# A nanobody at the strand edge of a PqqD family protein

The target was a PqqD family protein from Leifsonia shinshuensis, and the binder was a 120-residue nanobody. Residues are numbered sequentially along each chain, not by an antibody scheme.

Target sequence: MVHRHARAVVSVETAAGRWAVADVTDFRQFVLTGTSGALWRSFDGHAPDGELVDRLLAAYPGHPASARAECRALIDELVTLRLLEPTHRPEQEQADDAGNGAAR

Starting nanobody: EVQLVESGGGLVQPGGSLRLSCTTSTSLFSFNKVGWYRQAPGKQRELVASISRFGVIYYADSMKGRFTISRDNARNTVFLEMNNLTTEDTAVYYCNAYKRNGDGTTSHYWGQGTQVTVSS

In silico complex, binder last:
């Protein structure tokens, strides 16, 4: 899966690993710190989530076995908040359309 | 048993600062997020700020950048730093912890509150 910052979201890094983030449609404001702040810049719409997580964990070879699941939980949180969105937009085909591909 | 204990409230002059603390009896990582609410006399309780276990921080619009939430995981403590206080910040401040249970239900835990009074 590949993610990017949601279209409605603007952000600025205010310190290393700390981001001010705002949704311009509903005016929600967030600050991303800790793990969320460390990864925020990496969601560029090109790198698969697995590669981002692999790079992060390679920098910490002693990481616990649960570290990958925790990174996935973080990505899910950011998507739930509508701060991240998937990058692919199948304009020619709707999700679950026939085909392949089954119709629905 | 989960317990939340607030401290740091008190009387302060306008323009002053206070730091509130909320210490939890269990690991902060057991909660999805911890936050601060406040309730002024005759008003509804309102969210001030929250912080998730991953460091995602939310501030209500009314804070106007004057408040900072943070956490110290080793001490199971969440802080609210309040600056440039005005009389409109006078309220009881409550710590809240939110947890999504394995069965899909949610639990909220509340402290008893700490009074903040801003008065000349």
């Amino acid at each position: 899966m590949v993610h990017r910052h949601a279209r409605a979201v603007v952000s600025v890094e205010t310190a290393a690993g700390r981001w001010a983030v705002a949704d311009v449609t509903d005016f929600r404001q967030f600050v991303l710190t800790g793990t969320s702040g460390a990864l925020w810049r990496s969601f560029d719409g090109h790198a698969p989530d697995g590669e981002l997580v692999d790079r992060l964990l390679a920098a910490y070879p002693g990481h616990p076995a649960s570290a990958r699941a925790e990174c996935r939980a973080l990505i899910d949180e950011l998507v739930t908040l509508r701060l991240l969105e998937p990058t692919h937009r199948p304009e020619q085909e709707q999700a679950d359309d026939a085909g392949n591909g089954a119709a629905r | 048993e989960v317990q939340l204990v607030e401290s740091g409230g008190g009387l302060v002059q306008p323009g002053g600062s206070l730091r509130l603390s909320c210490t939890t009896s269990t690991s902060l990582f057991s909660f999805n997020k911890v936050g601060w609410y406040r309730q002024a006399p005759g008003k509804q309780r309102e969210l001030v700020a929250s912080i998730s276990r991953f460091g995602v921080i939310y501030y209500a619009d009314s804070m106007k950048g004057r408040f900072t939430i943070s956490r110290d995981n080793a001490r199971n403590t969440v802080f609210l730093e309040m600056n440039n206080l005005t009389t409109e910040d006078t309220a009881v401040y409550y710590c809240n912890a939110y947890k999504r249970n394995g069965d899909g239900t949610t639990s909220h835990y509340w402290g008893q509150g700490t009074q903040v009074t801003v008065s000349s």

The starting design met the target through its CDR2 loop. The nanobody's Gly55 and Ile57 formed backbone hydrogen bonds with target Thr33 and Val31, along the edge of a strand, while Tyr58 rested on target Phe30. Binder Phe54 hydrogen-bonded through its backbone to target Ser36 and leaned on Ala73 and Leu74 in a neighbouring helix. Binder Val56 lay between the target's Leu32 and Glu77.

All structures and binding changes here were computed predictions, and none was measured. Each design was compared with the parent sequence, meaning the best one so far.

## The CDR2 turn and its flanks

The first design combined R53H and G55Y. Arg53 had only grazed target Glu70 and Ala73, and Gly55 had bonded to Thr33. The result was expected to be a weaker binder. His53 made no lasting contact, while Tyr55 kept a backbone bond to Thr33, pressed against Thr33 and Gly34, and added a bond to Ser36. Losing a positive charge near Glu70 or crowding the turn could each have been responsible.

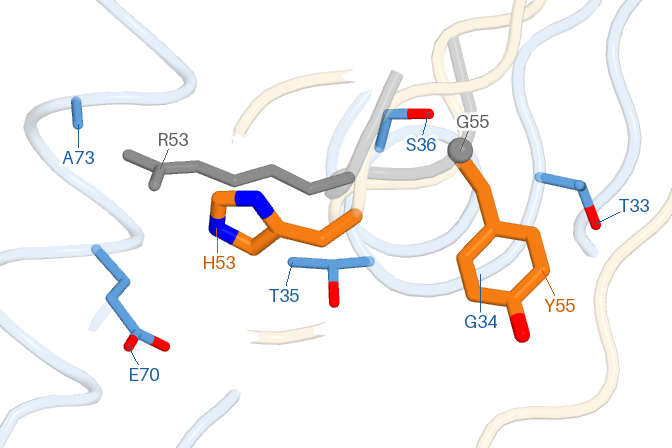
R53H and G55Y near target Thr33, Gly34 and Glu70, with old side chains gray, new ones orange and target residues blue. Each close-up shows one of several predicted models, with close polar atoms joined by dashes; some don't hold up in repeat predictions, and the text doesn't count them.

S52Y and Y58V replaced a serine that brushed target Glu77 and the tyrosine lying on Phe30. This pair was expected to make a far weaker binder, and it could not be placed reliably on the target. Added bulk at 52 and a lost ring at 58 were both plausible causes.

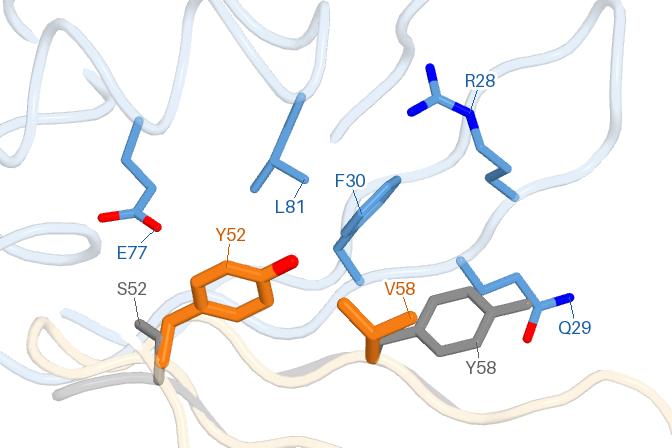
S52Y and Y58V with target Arg28, Phe30 and Glu77.

## CDR1 and CDR3

L28V in CDR1 and N101W in CDR3 changed two residues with no consistent target contact. The design was expected to be a stronger binder and became the parent sequence. Neither new residue engaged the target, so the contacts did not explain the gain.

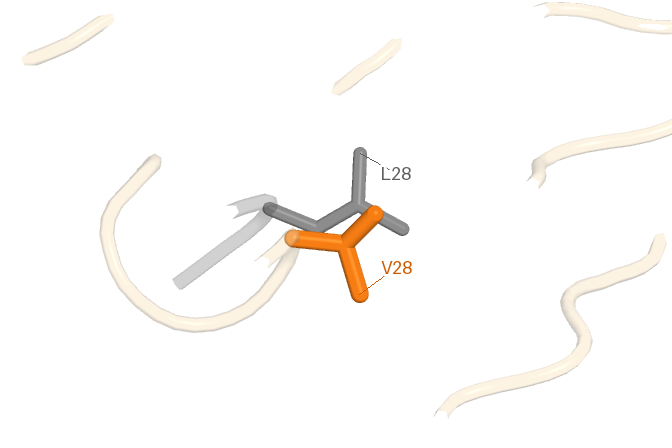
L28V, with no target residue near enough to draw.

## Along the target's strand

G55L and Y58D altered the glycine bonded to target Thr33 and the tyrosine that now touched both Arg28 and Phe30. A far weaker binder was expected, with no dependable bound position. Leucine may have strained a turn suited to glycine, and aspartate offered little surface to cover a phenyl ring.

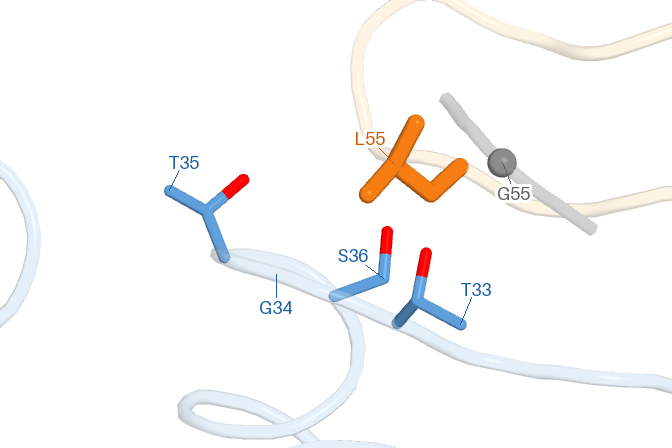
G55L beside target Thr33, Gly34, Thr35 and Ser36.

V56T changed only the valine lying against target Leu32 and Glu77. It was expected to give a stronger binder, and it was carried forward. Thr56 kept the Leu32 contact and formed hydrogen bonds to the target's Ser36 and Glu77. Threonine has nearly valine's shape, with a hydroxyl replacing one methyl, which probably suited a site that was greasy on one side and polar on the other.

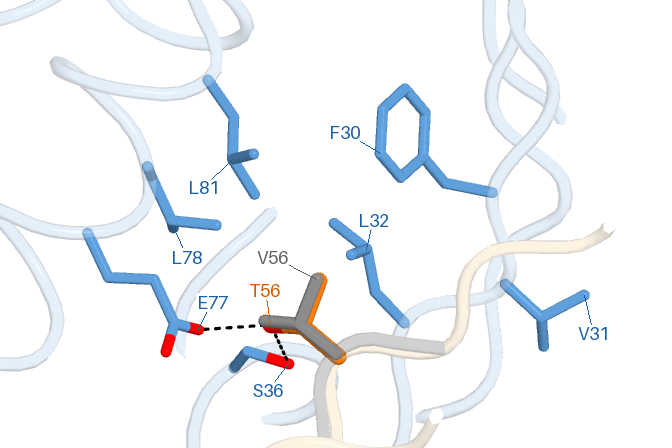
V56T among target Leu32, Ser36 and Glu77.

T56N then replaced that threonine, together with Y59P, at a tyrosine that bonded backbone to backbone with target Gln29 and touched Val31. The expectation was a much weaker binder. Asn56 preserved threonine's contacts, but Pro59 only skimmed Gln29. Binder Ala60 took over the Gln29 bond, and Phe54 lost its backbone pairing with target Thr35 and Ser36 and its contact with Glu70. Proline has no backbone NH to donate, so it may have shifted the strand pairing, though it was not tested alone.

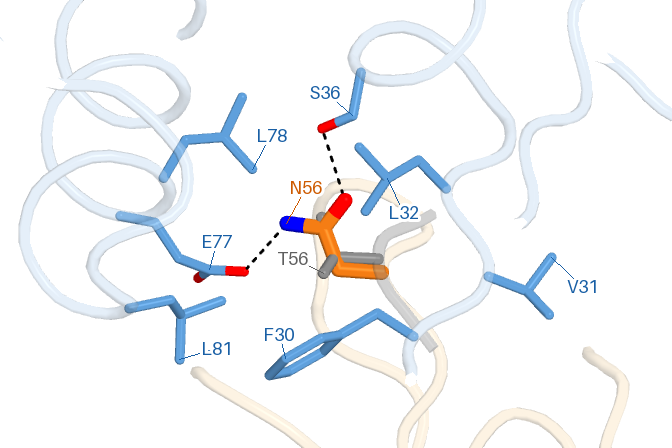
T56N near target Leu32, Ser36 and Glu77.

I57Y and Y58M came next. Ile57 had met target Val31 with both backbone and side chain, and Tyr58 had covered Arg28 and Phe30. This design was expected to be a far weaker binder, and its placement was uncertain. A large ring at 57 and a flexible chain at 58 may each have fitted the strand poorly.

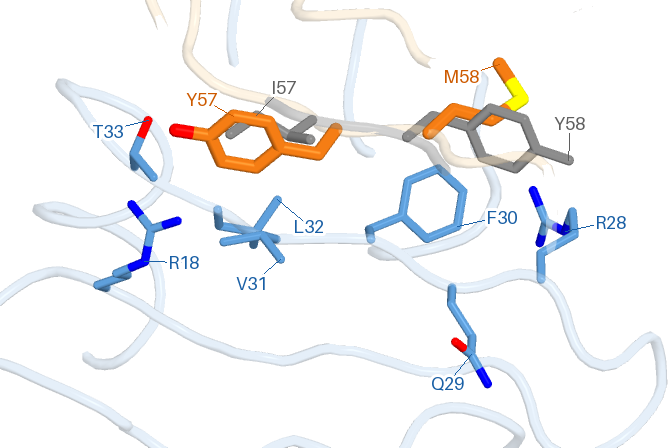
I57Y and Y58M, laid onto the parent's pose, near target Arg28, Phe30 and Val31.

I57L and Y58L put leucines at the same two positions, opposite target Val31, Arg28 and Phe30. Here too a far weaker binder was expected, and no trustworthy complex emerged. Hydrophobicity alone seemed insufficient: isoleucine's beta branch favors strands, and leucine lacks both that branch and tyrosine's flat face.

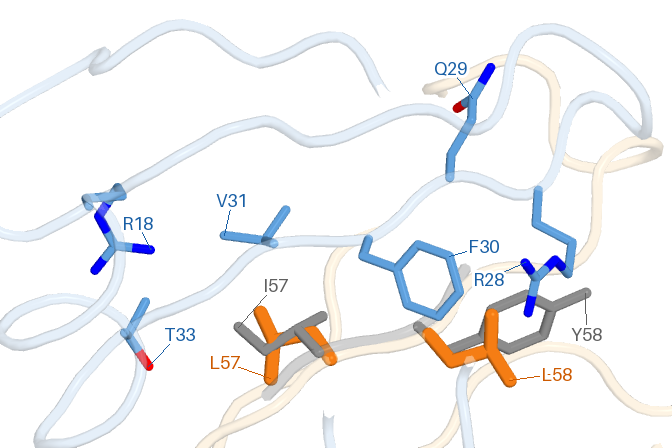
I57L and Y58L opposite target Arg28, Phe30 and Val31.

S52A and G55A changed a serine now hydrogen-bonded to target Glu77 and the glycine bonded to Thr33. The pair was expected to yield a much weaker binder, without a well-defined docking position. Alanine could not supply the serine's hydrogen bond, and even a methyl at 55 might have disturbed the turn.

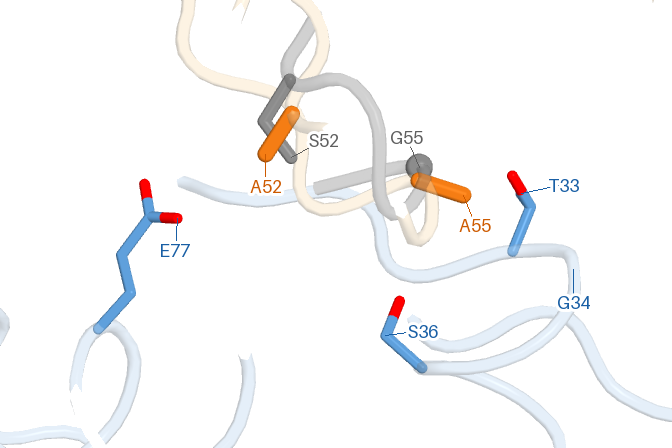
S52A and G55A near target Thr33, Ser36 and Glu77.

I57R singled out the isoleucine resting on target Val31. This one change was expected to produce a far weaker binder, whose position remained unresolved. A long, charged chain was probably a poor substitute for a compact hydrophobic one, especially with target Arg18 nearby.

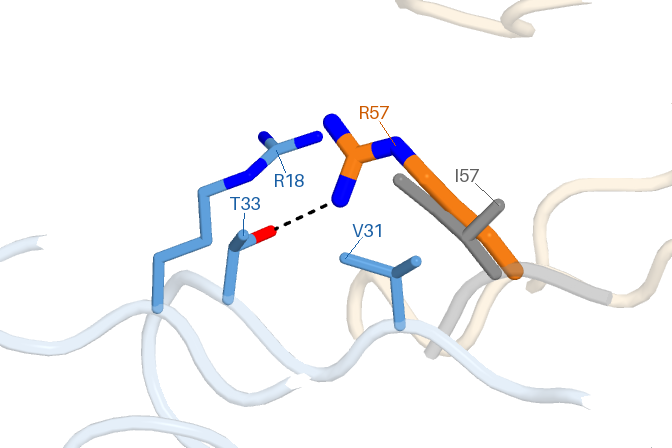
I57R with target Arg18, Val31 and Thr33.

## Between strand and helix

F54K was combined with I57R, again at the isoleucine facing target Val31. Phe54 had bonded to Thr35 and Ser36 and lain against Glu70, Ala73, Leu74 and Glu77. Again the design was expected to be a far weaker binder and had no reliable placement. Since I57R had done that alone, little could be learned about the lysine.

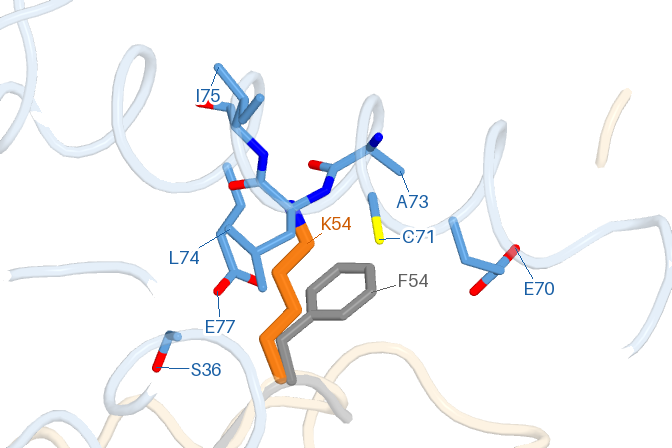
F54K, laid onto the parent's pose, near target Glu70, Ala73, Leu74 and Glu77.

S52R and T56N replaced two hydroxyl-bearing residues bonded to target Glu77, the threonine also touching Leu32 and Ser36. A much weaker binder was expected, and the arrangement of the complex was unclear. Arginine can pair with glutamate, but it may have been too long for a spot that serine filled.

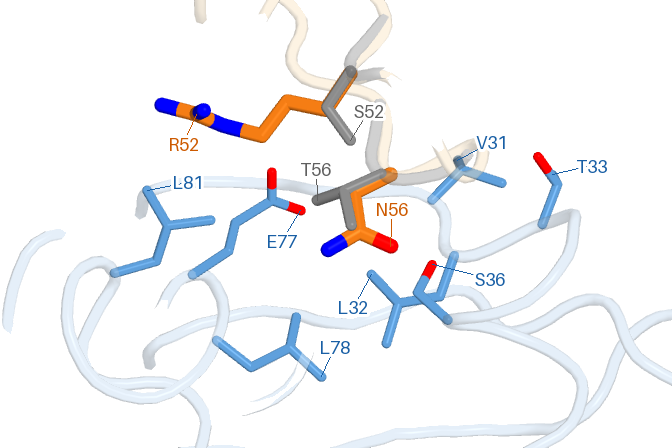
S52R and T56N, laid onto the parent's pose, around target Leu32, Ser36 and Glu77.

T56I, on its own, swapped out the threonine that touched target Leu32 and bonded to Ser36 and Glu77. It was expected to be a weaker binder. Ile56 touched all three and reached the target's Leu74, Leu78 and Leu81 as well, but both hydrogen bonds disappeared, as did the one from binder Ser52 to Glu77. Extra hydrophobic contact apparently did not repay the loss of those polar partners.

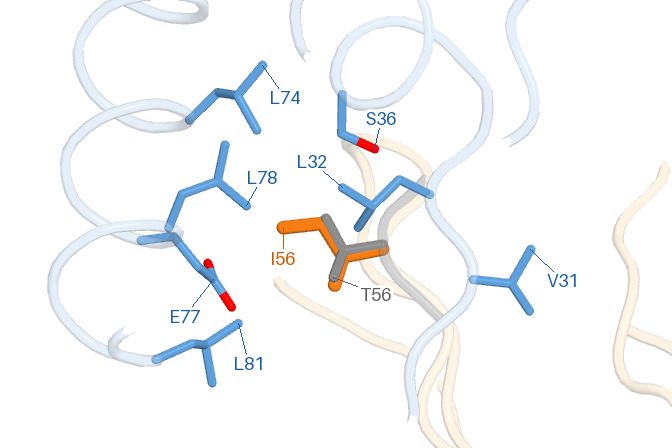
T56I among target Leu32, Leu74, Glu77, Leu78 and Leu81.

F54N changed just the phenylalanine that bonded to target Thr35 and Ser36 and covered the helix around Ala73 and Leu74. The outcome was a design expected to be a far weaker binder, with no convincing bound structure. Asparagine could in principle make the same backbone bonds, so the missing ring was the likely cause.

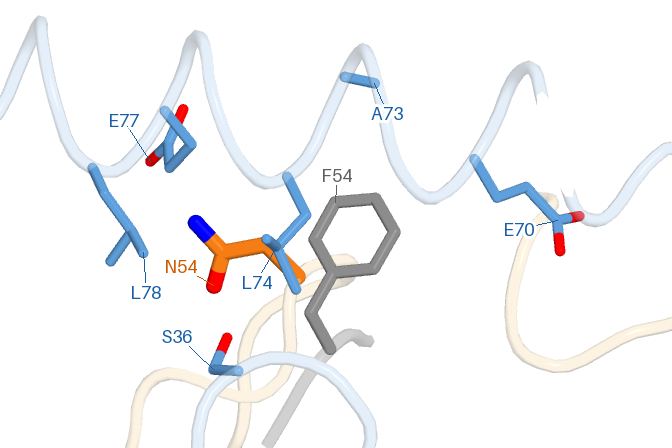
F54N near target Ser36, Ala73 and Leu74.

T56R brought a positive charge to the threonine's site beside target Leu32, Ser36 and Glu77. The variant was expected to be a much weaker binder and could not be docked with confidence. Despite the nearby glutamate, the leucine-lined space was probably too tight for arginine.

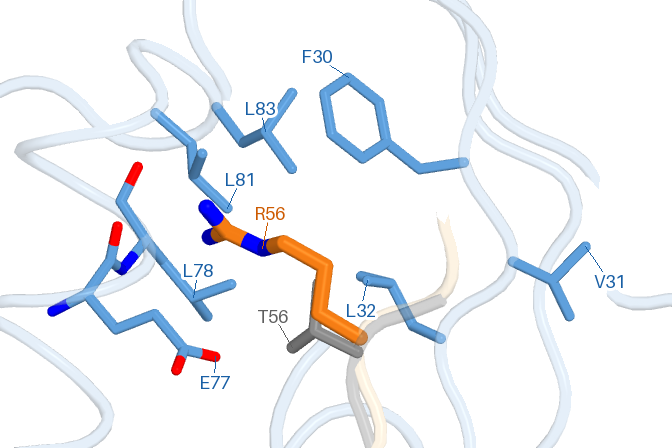
T56R, laid onto the parent's pose, near target Leu32, Glu77, Leu78 and Leu81.

## Back to CDR1 and CDR3

F29L in CDR1 and H108D in CDR3 altered residues that made no sustained contact with the target. Together they were expected to make a stronger binder, and both entered the parent sequence. The replacements also stayed clear of the target, leaving the gain unexplained by contacts.

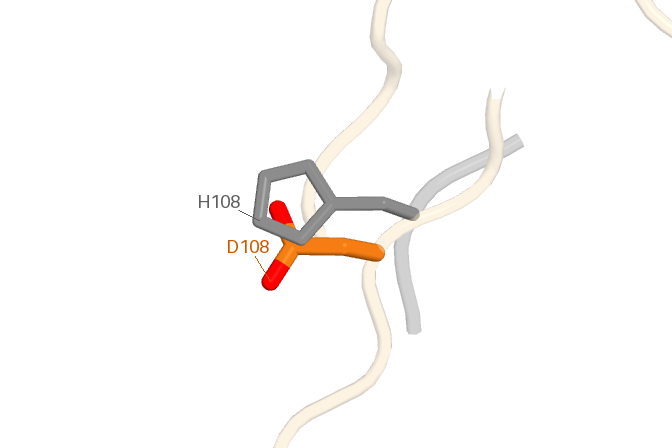
H108D, with no target residue within drawing range.

## Around the target's Glu77

T56M placed methionine where threonine had met target Leu32, Ser36 and Glu77. A far weaker binder was expected, with no settled position on the target. Methionine was longer and had no hydroxyl, consistent with a site that preferred a small, partly polar residue.

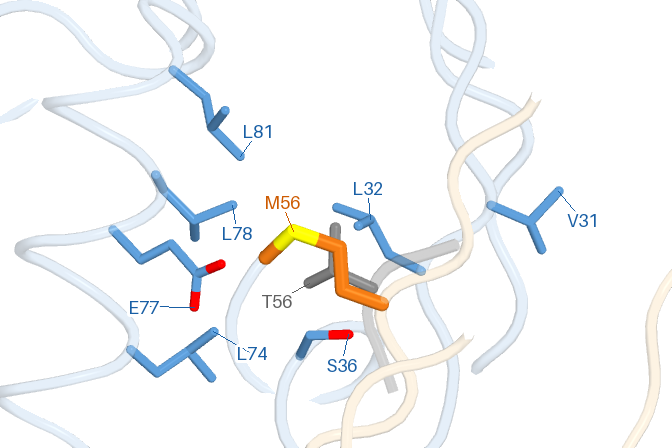
T56M among target Leu32, Ser36, Glu77 and Leu78.

S52R and Y58S replaced the serine bonded to target Glu77 and the tyrosine over Arg28 and Phe30. This design was expected to be a far weaker binder. Arg52 lay against Glu77 and Leu81 without keeping the hydrogen bond, and Ser58 scarcely reached Gln29 and Phe30. Binder Thr56 lost its bond to Glu77, and Tyr59 its bond to Gln29. Both the helix and strand contacts seemed to have loosened, though the two changes could not be separated.

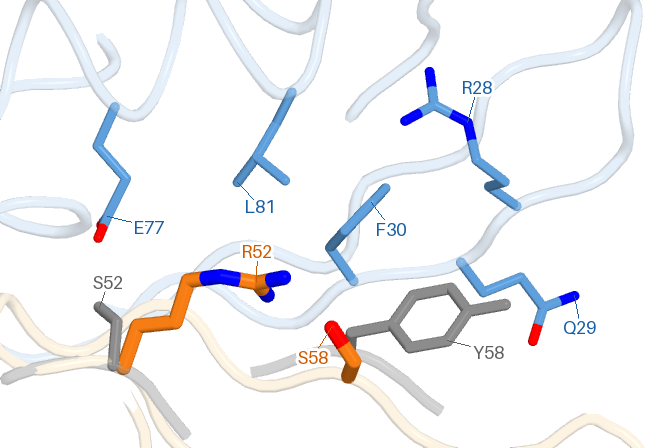
S52R and Y58S with target Gln29, Phe30, Glu77 and Leu81.

## What the target wants

The best design carried L28V, F29L, V56T, N101W and H108D. It was expected to be a far stronger binder than the start, and its interface was predicted with confidence.

Final nanobody: EVQLVESGGGLVQPGGSLRLSCTTSTSVLSFNKVGWYRQAPGKQRELVASISRFGTIYYADSMKGRFTISRDNARNTVFLEMNNLTTEDTAVYYCNAYKRWGDGTTSDYWGQGTQVTVSS

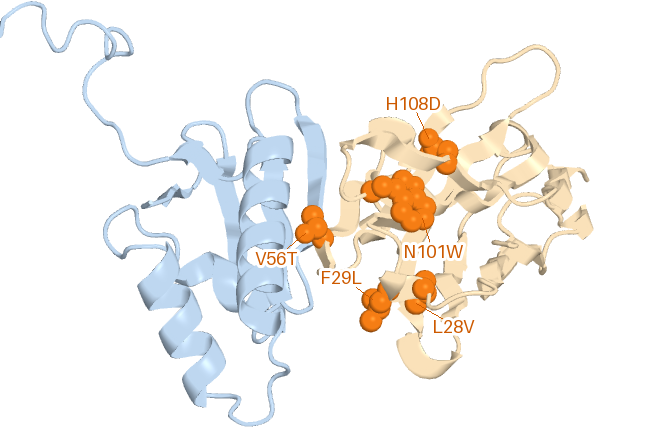
The final complex, with the target pale blue, the binder pale orange and the side chains that differ from the start as orange spheres.

The predictions favored an interface carried by binder residues 52 to 59, with the backbones of Phe54, Gly55, Ile57 and Tyr59 bonded along the target from Ser36 back to Gln29. Single changes supported an aromatic ring at 54 against target Ala73 and Leu74, a compact hydrophobic residue at 57 on Val31, and threonine at 56, touching Leu32 while bonding to Ser36 and Glu77.

Paired changes suggested, less firmly, keeping binder Ser52 for its bond to target Glu77, Gly55 in the turn, Tyr58 over Arg28 and Phe30, and Arg53, which formed a salt bridge with Glu70 in the final model. The predictions argued against long or purely hydrophobic side chains at 56, arginine at 57 and a small polar residue at 54, and probably against bulk at 52 and proline at 59.